Designing a helical minibinder for a WXG100 protein

A protein surface that mixes greasy and charged side chains poses a double problem: a binder must cover the nonpolar patches without stranding the charges beside them. Here that surface is a largely helical site on a WXG100 family type VII secretion target from Pseudonocardia, and the binder is a two-helix protein of 66 residues. All structures and binding effects are predicted from modelled interfaces, and none is measured.

Target sequence: MPELQPSTLRVDPDKIRSMISTYENAANRVYSILTDLNRRGRIEVPWAADRVSVEMTSHYNAQVFDGEYSTYAAIKKYESELRAVTRTLRDILAGYERTEAEAEAAVLAAGRPGGGS

Starting binder: MKDFLEKHFKYLKRSREKLKNGDSETRSDVIDELSERDSKDMEELIEFLKENIGYIDKYFEKFFLK

Predicted complex (target, then binder):
Amino acid sequence: MPELQPSTLRVDPDKIRSMISTYENAANRVYSILTDLNRRGRIEVPWAADRVSVEMTSHYNAQVFDGEYSTYAAIKKYESELRAVTRTLRDILAGYERTEAEAEAAVLAAGRPGGGS
Amino acid sequence: MKDFLEKHFKYLKRSREKLKNGDSETRSDVIDELSERDSKDMEELIEFLKENIGYIDKYFEKFFLK
């Protein structure tokens, strides 16, 4: 009773191309957000010239931006996942296009193309 | 921001694993689901990030940092 499904992709390749574009746009927009966060979210100038203000500024910037557990790192991981989805979709699309090319070649090999140019 | 970001990150990661390792029917189902949801969810996430970019310390410690 259980059967393995055919390996043929049932999805319209133009839908996959549209999704690739959507995910690339999203990744680029997240990248822009990361750039803005890094530029405007840091405290570039301590609020006072004393040692306490300088040290607290440095500590804040390190926790928010400069660690593997920072907020910046978390959003960066999300961007990377969006780009990983895009790469996976491209691999699927390439596999689909290869299967289509093989089917065309088999048809041509089985018969002569009609009409010459 | 942290709950929405974590939910969407986990969803994308799981979806990508299904796309890599799933059979033809599973891949087609995931592609359809992502196609239907992705523009809405992406817009909501991006707008949420833009609005919260300056006020992140309250969400900082629990979502992505230990």
């Amino acid at each position: 009773m259980p059967e393995l499904q055919p390996s043929t992709l049932r999805v319209d390749p133009d839908k996959i191309r549209s999704m690739i574009s959507t995910y690339e746009n999203a990744a680029n927009r997240v990248y822009s957000i990361l750039t803005d966060l890094n530029r405007r979210g840091r405290i570039e100038v301590p609020w006072a010239a004393d040692r306490v203000s300088v040290e607290m500024t440095s500590h804040y910037n390190a926790q928010v931006f400069d660690g593997e557990y920072s907020t910046y790192a978390a959003i960066k991981k999300y961007e990377s996942e969006l780009r990983a989805v895009t790469r996976t979709l491209r691999d699927i699309l390439a596999g689909y296009e290869r299967t289509e090319a093989e089917a065309e070649a088999a048809v041509l090999a089985a018969g002569r193309p009609g009409g010459g140019s | 921001m942290k709950d929405f970001l974590e939910k969407h990150f986990k969803y994308l990661k799981r979806s990508r694993e299904k796309l890599k390792n799933g059979d033809s029917e599973t891949r087609s189902d995931v592609i359809d689901e992502l196609s239907e949801r992705d523009s809405k969810d992406m817009e909501e996430l991006i707008e949420f990030l833009k609005e919260n970019i300056g006020y992140i310390d309250k969400y900082f410690e629990k979502f992505f940092l230990k």

Each round applies edits to the template, the best design so far, and compares the variant with it. Edits always name binder residues.

Against the target, L12F+L45Y+E47D makes for a much worse predicted binder. In the template, binder L12 nestles against target Y23, Y78 and L82, binder L45 also meets Y78, and binder E47 only grazes target R29. The variant cannot be placed reliably, so its contacts are unknown. Two new rings may crowd the space around target Y78, but neither is tested alone.

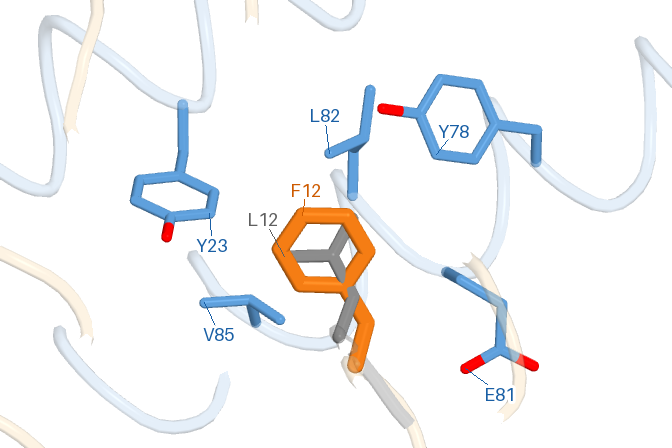
L12F is shown near target Y23, Y78 and L82, with the old side chain gray, the new one orange and target residues blue. Each close-up shows one of several predicted models, with close polar atoms joined by dashes; the text follows the consensus of the predictions, so the two can differ.

The L12R+K13A+L19H variant is predicted to bind the target far worse, and it has no dependable docked position. Arginine brings a charge to the nonpolar seat of binder L12, alanine trims the side chain lying against target E81, and histidine replaces a leucine touching target T88 and I92. Burying polar groups where leucines sat is a plausible cost.

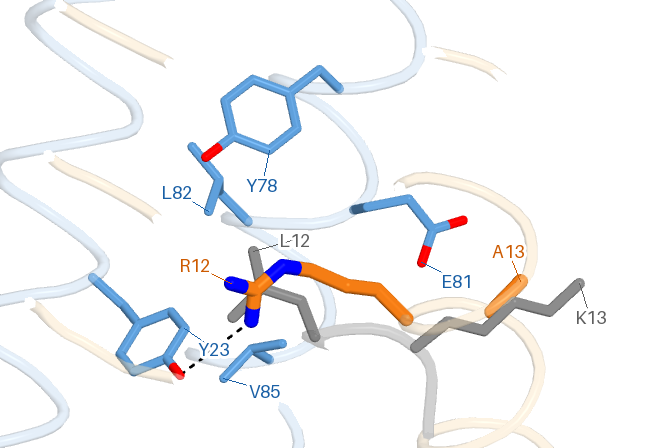
L12R and K13A are shown with target Y23, Y78, E81 and L82.

The expected effect of R16Y+I56M on affinity is detrimental. Binder R16 forms a salt bridge with target E81 and lies along A84, V85 and T88, whereas binder I56 just brushes target L37 and V64. The variant's placement is uncertain, but tyrosine cannot supply the positive charge, which makes position 16 the likelier culprit.

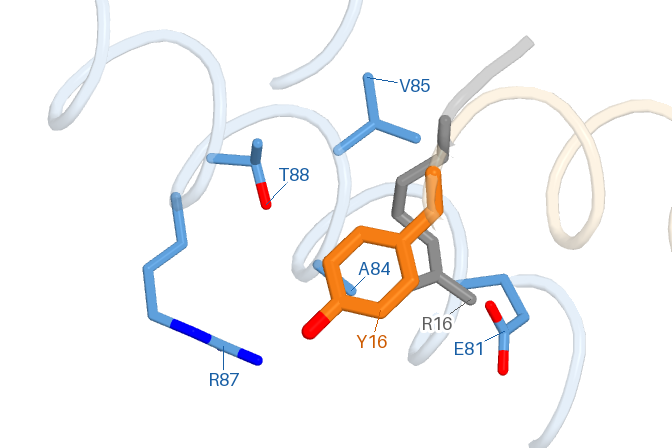
R16Y is shown with target E81, A84, V85 and T88.

S24V+E25D does essentially nothing to predicted binding. Valine gives up the hydrogen bond from binder S24 to the backbone of target T8, while the new aspartate finds a salt bridge with target R10. The loss and gain may cancel, or both may matter little.

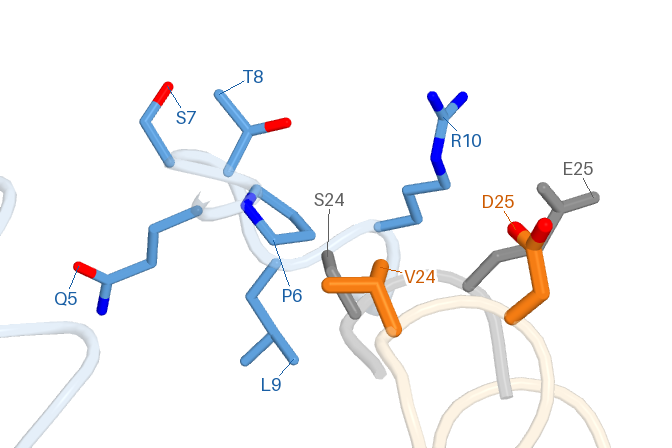
S24V and E25D are shown beside the target stretch from Q5 to R10.

With R16Y+S35D+F64L, the binder is modelled as binding far more weakly than the template, and no trustworthy complex emerges. The charge facing target E81 is gone again, and aspartate replaces a serine resting on the nonpolar target M19. Binder F64 has no consistent contact to lose. The repeat strengthens the suspicion about R16Y without isolating it.

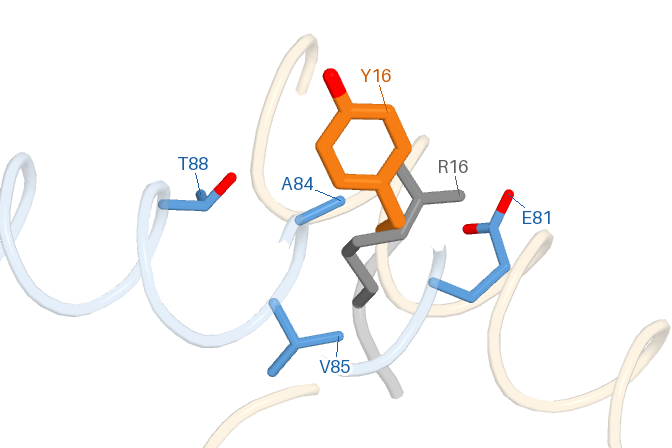
R16Y is shown with target E81, A84, V85 and T88.

Adding S28W+L45M+F60T should make binding no different. Tryptophan spreads over target R10, V11, I16 and I92, where serine made only glancing contact. Methionine keeps the contact with target Y78, and threonine meets target I43 and hydrogen-bonds to target Y60. Binder S24 loses its hydrogen bond, but the contacts do not clearly explain why so much new packing earns nothing.

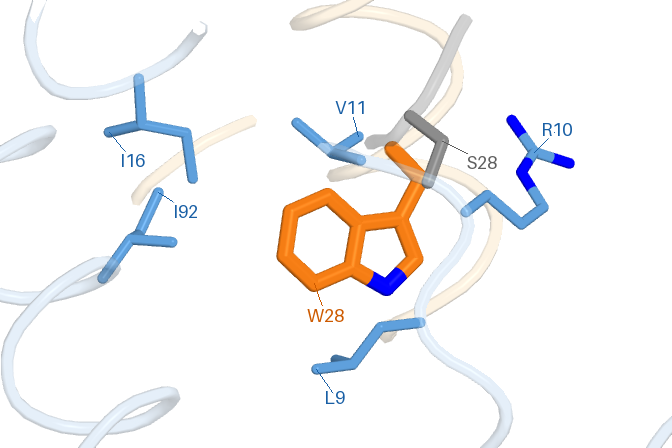
S28W is shown with target R10, V11, I16 and I92.

S28Y+I31W makes for a much poorer binder in the prediction, with no settled position on the target. Binder I31 normally fits among target V11, K15, I16 and M19. Since position 28 has just tolerated tryptophan, crowding at 31 is the more natural inference, although the two rings may also obstruct each other.

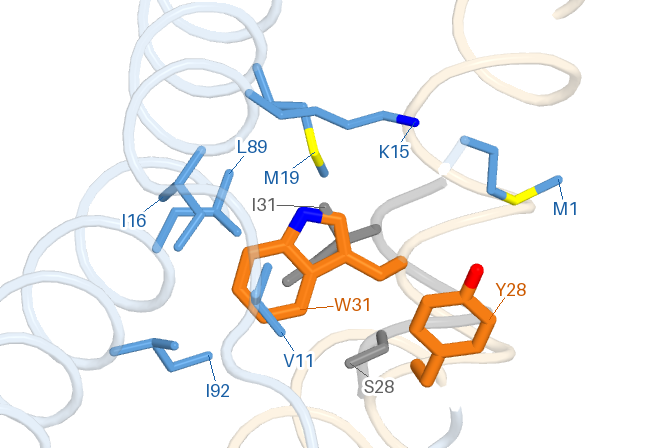
I31W and S28Y are shown with target V11, K15, I16 and M19.

The R16K+S28K variant is expected to bind about as well as the template. Lysine at 16 preserves the salt bridge with target E81 and still touches A84, though no longer V85 or T88. Lysine at 28 rests against target L9 and V11. Set beside the tyrosine variants, this suggests that charge matters more at 16 than the exact shape of arginine.

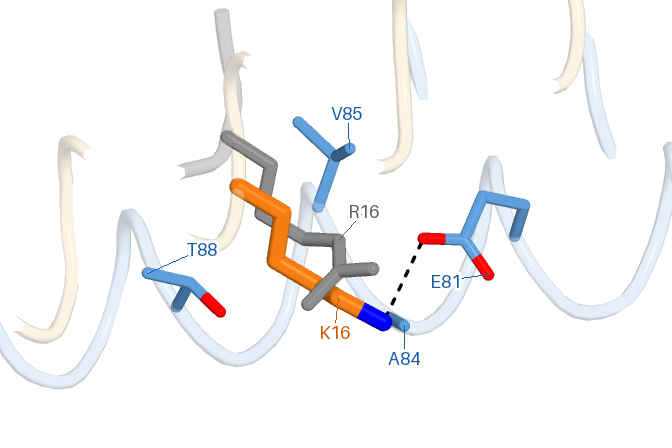
R16K is shown with target E81, A84, V85 and T88.

No effect on affinity is expected from S24I+F60P. Isoleucine trades the hydrogen bond to target T8 for nonpolar contact with target L9, and proline only skims target I43. Proline usually disturbs a helix, so its tolerance suggests that this end of the binder contributes little as it stands.

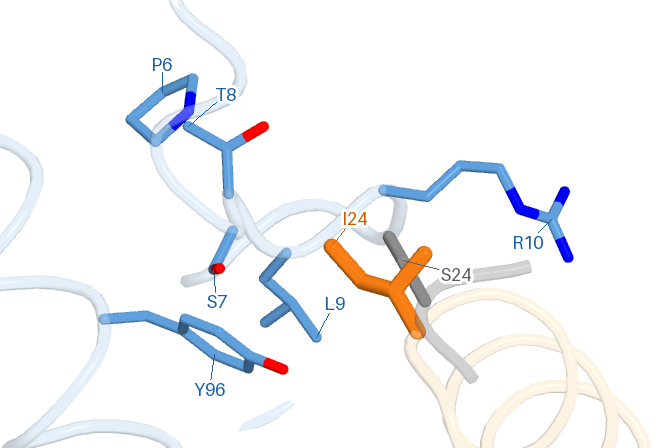
S24I is shown with target T8, L9 and R10.

What L5K+I56A does to predicted binding is reduce it. Binder L5 sits against target I75 and Y78, an unwelcoming place for a lysine's charge, and alanine shortens a side chain that only brushes the target. With no reliable model of the complex, the leucine is the leading suspect, though position 56 also changed in the weaker R16Y+I56M variant.

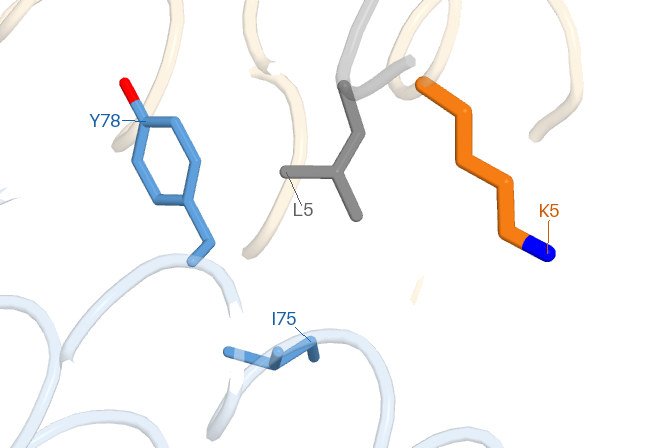
L5K is shown with target I75 and Y78, with the variant laid onto the earlier design's pose.

With F9A+K13E, the binder is computed to bind about as strongly as the template. Alanine gives up most of the ring's contact with target K77, Y78 and E81, and glutamate puts a like charge near target E81. Both look harmful, and the contacts do not explain the tolerance, unless a new touch between binder K2 and target T71 compensates.

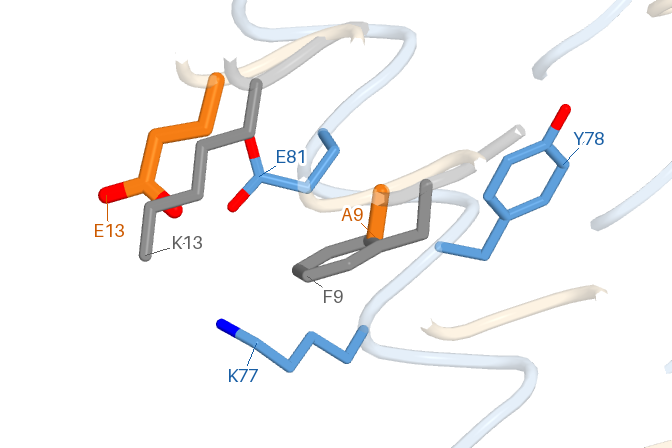
F9A and K13E are shown with target K77, Y78 and E81.

Adding E25D+D32N+K50L should leave binding unchanged. Asparagine turns the salt bridge with target K15 into a hydrogen bond. Leucine keeps the contact with target I33 while removing a positive charge near target R29, so a weakened attraction may be offset by a relieved repulsion. This time binder D25 finds no lasting partner.

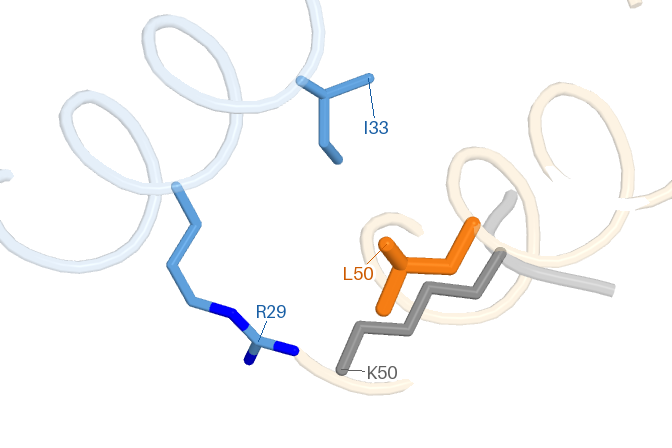
K50L is shown with target R29 and I33.

Against the target, F9L+L34Q+L45A makes for an essentially unchanged predicted binder. Leucine at 9 still meets target K77 and E81, glutamine stays on target M19 and adds a hydrogen bond to Y23, and even alanine at 45 reaches target Y78. Positions 9 and 45 apparently do not need large side chains.

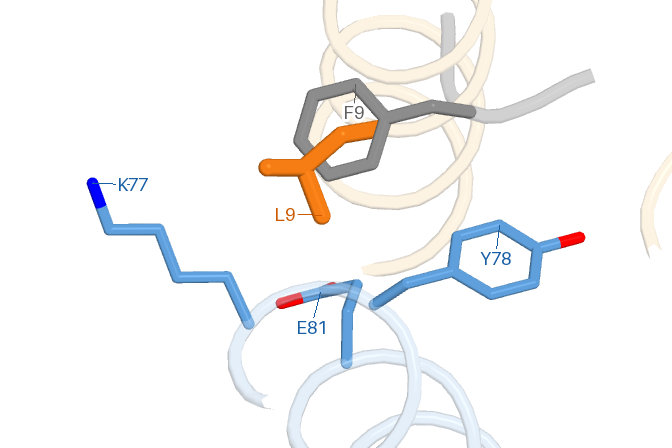
F9L is shown with target K77, Y78 and E81.

The K2Y+I53V variant is predicted to bind the target better. Binder K2 has no persistent partner, whereas tyrosine both lies against target T71 and hydrogen-bonds to it. The smaller valine retains target I33 and L37, and binder K50 no longer sits close to the like charge of target R29. The tyrosine is an appealing explanation, but the edits are not separated. Both are carried forward in the new template.

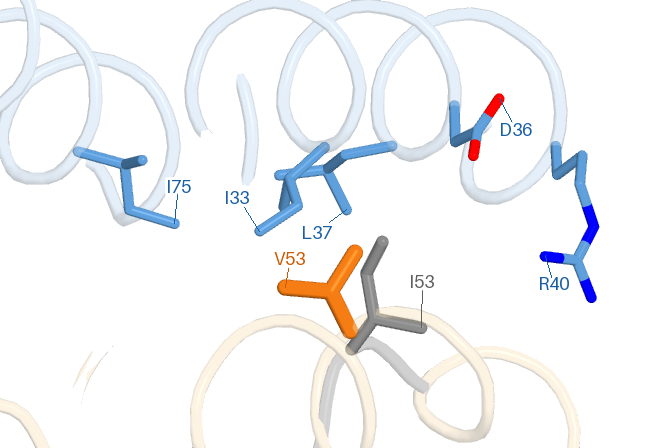
I53V is shown with target I33, L37 and R40.

The expected effect of T26Y+S35K+D57I on affinity is negligible. Tyrosine at 26 finds no partner, and lysine at 35 lies along target K15 and M19 but loses the hydrogen bond serine makes to K15 in this template. Isoleucine settles against target D36 and R40, where aspartate hardly reached R40. Meanwhile binder Y2 slips from target T71 toward Y69 and A74, so gains and losses may balance.

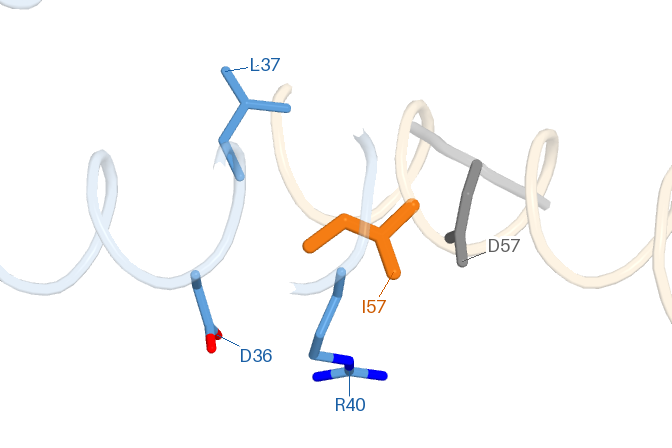
D57I is shown with target D36, L37 and R40.

R27D+M42N sharply reduces predicted binding, and the variant cannot be docked with any certainty. In the template, binder R27 leans on target I92 and binder M42 on target Y23 and A26. Both replacements are short and polar, poorly suited to covering those nonpolar surfaces.

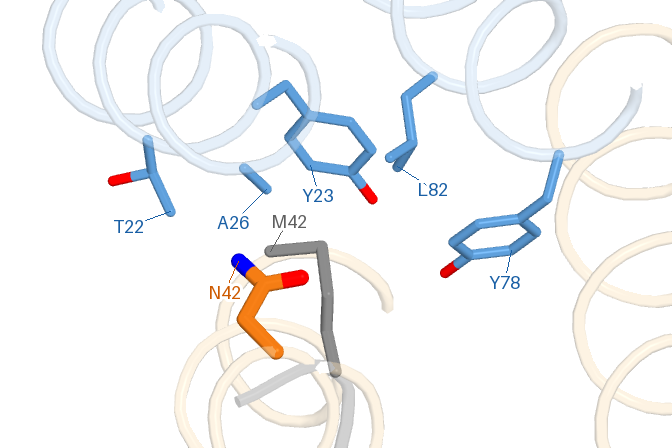
M42N is shown with target T22, Y23, A26, Y78 and L82.

With L5V+S28G+M42N, the binder is modelled as binding more weakly than the template. Valine keeps target A74 but loses I75 and Y78, and glycine loses target R10. Asparagine leaves target Y23 and A26 and hydrogen-bonds to Y78, while binder H8 and Y2 lose their hydrogen bonds. Thinner nonpolar packing at 5 and 42 would fit the earlier losses involving both positions.

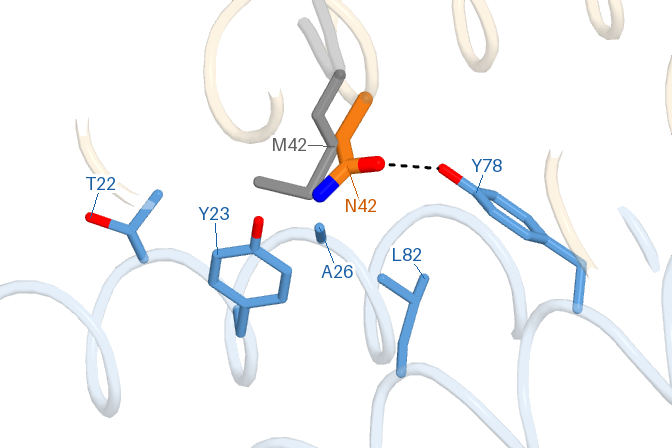
M42N is shown with target Y23, A26 and Y78.

Adding D57I+F60K+K66Q should make binding much tighter. Isoleucine again lies against target D36 and R40. Binder F60 touches only target Y60 in the template, whereas lysine extends along target G41, I43 and Y60 and hydrogen-bonds to the backbone of R40. Position 66 stays free of steady contacts, and binder H8 lets go of target Y78. D57I brought no net gain in its earlier company, nor did threonine or proline at 60, so lysine's reach and polar tip may be decisive, perhaps together with the isoleucine. All three edits are kept.

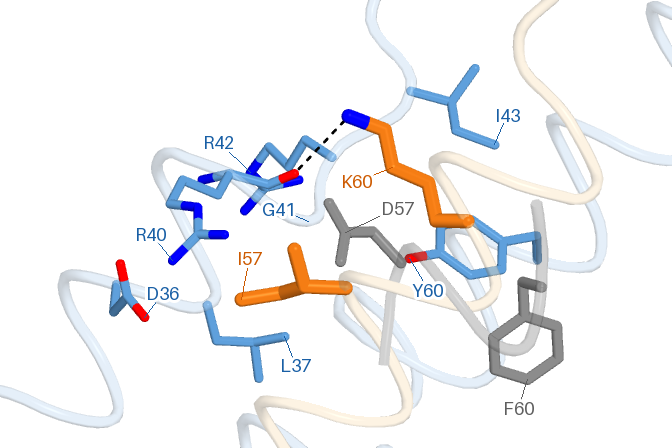
F60K and D57I are shown with target D36, R40, G41, I43 and Y60.

The best design overall is therefore K2Y+I53V+D57I+F60K+K66Q, predicted to bind far better than the start. Its interface is modelled with confidence, and binder F64, initially unengaged, now meets target I43, W47, M56 and Y60.

Final binder: MYDFLEKHFKYLKRSREKLKNGDSETRSDVIDELSERDSKDMEELIEFLKENVGYIIKYKEKFFLQ

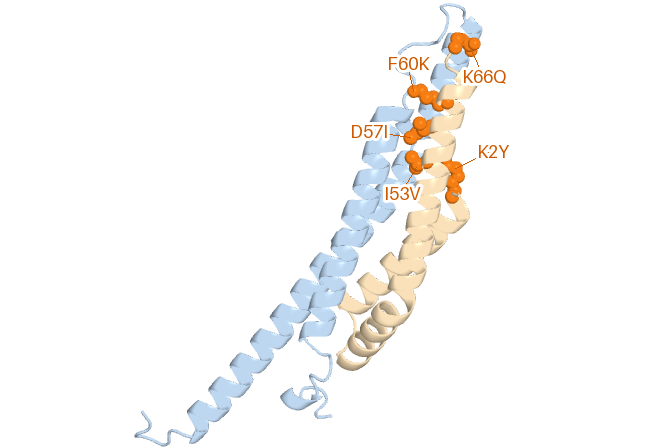
The final complex is shown with the target pale blue, the binder pale orange and the side chains that differ from the start as orange spheres.

For this target, the predictions favor a central strip of medium-sized nonpolar side chains: binder L5 against target I75 and Y78, L12 against Y23, Y78 and L82, I31 against I16 and M19, and M42 against Y23 and A26. They also favor arginine or lysine at binder position 16, facing target E81. The gains come with edits toward the ends of the binder chain, including tyrosine at 2 beside target T71, and isoleucine at 57 with lysine at 60 around target R40. Binder positions 9, 13, 24, 28 and 45 accept varied replacements, and extra contacts alone do not ensure a predicted gain.

The changes to avoid appear to be charged or short polar groups in the nonpolar strip, bulky rings at 12 or 31, and loss of the positive charge at 16. Because every round combines edits, each of these preferences remains an inference.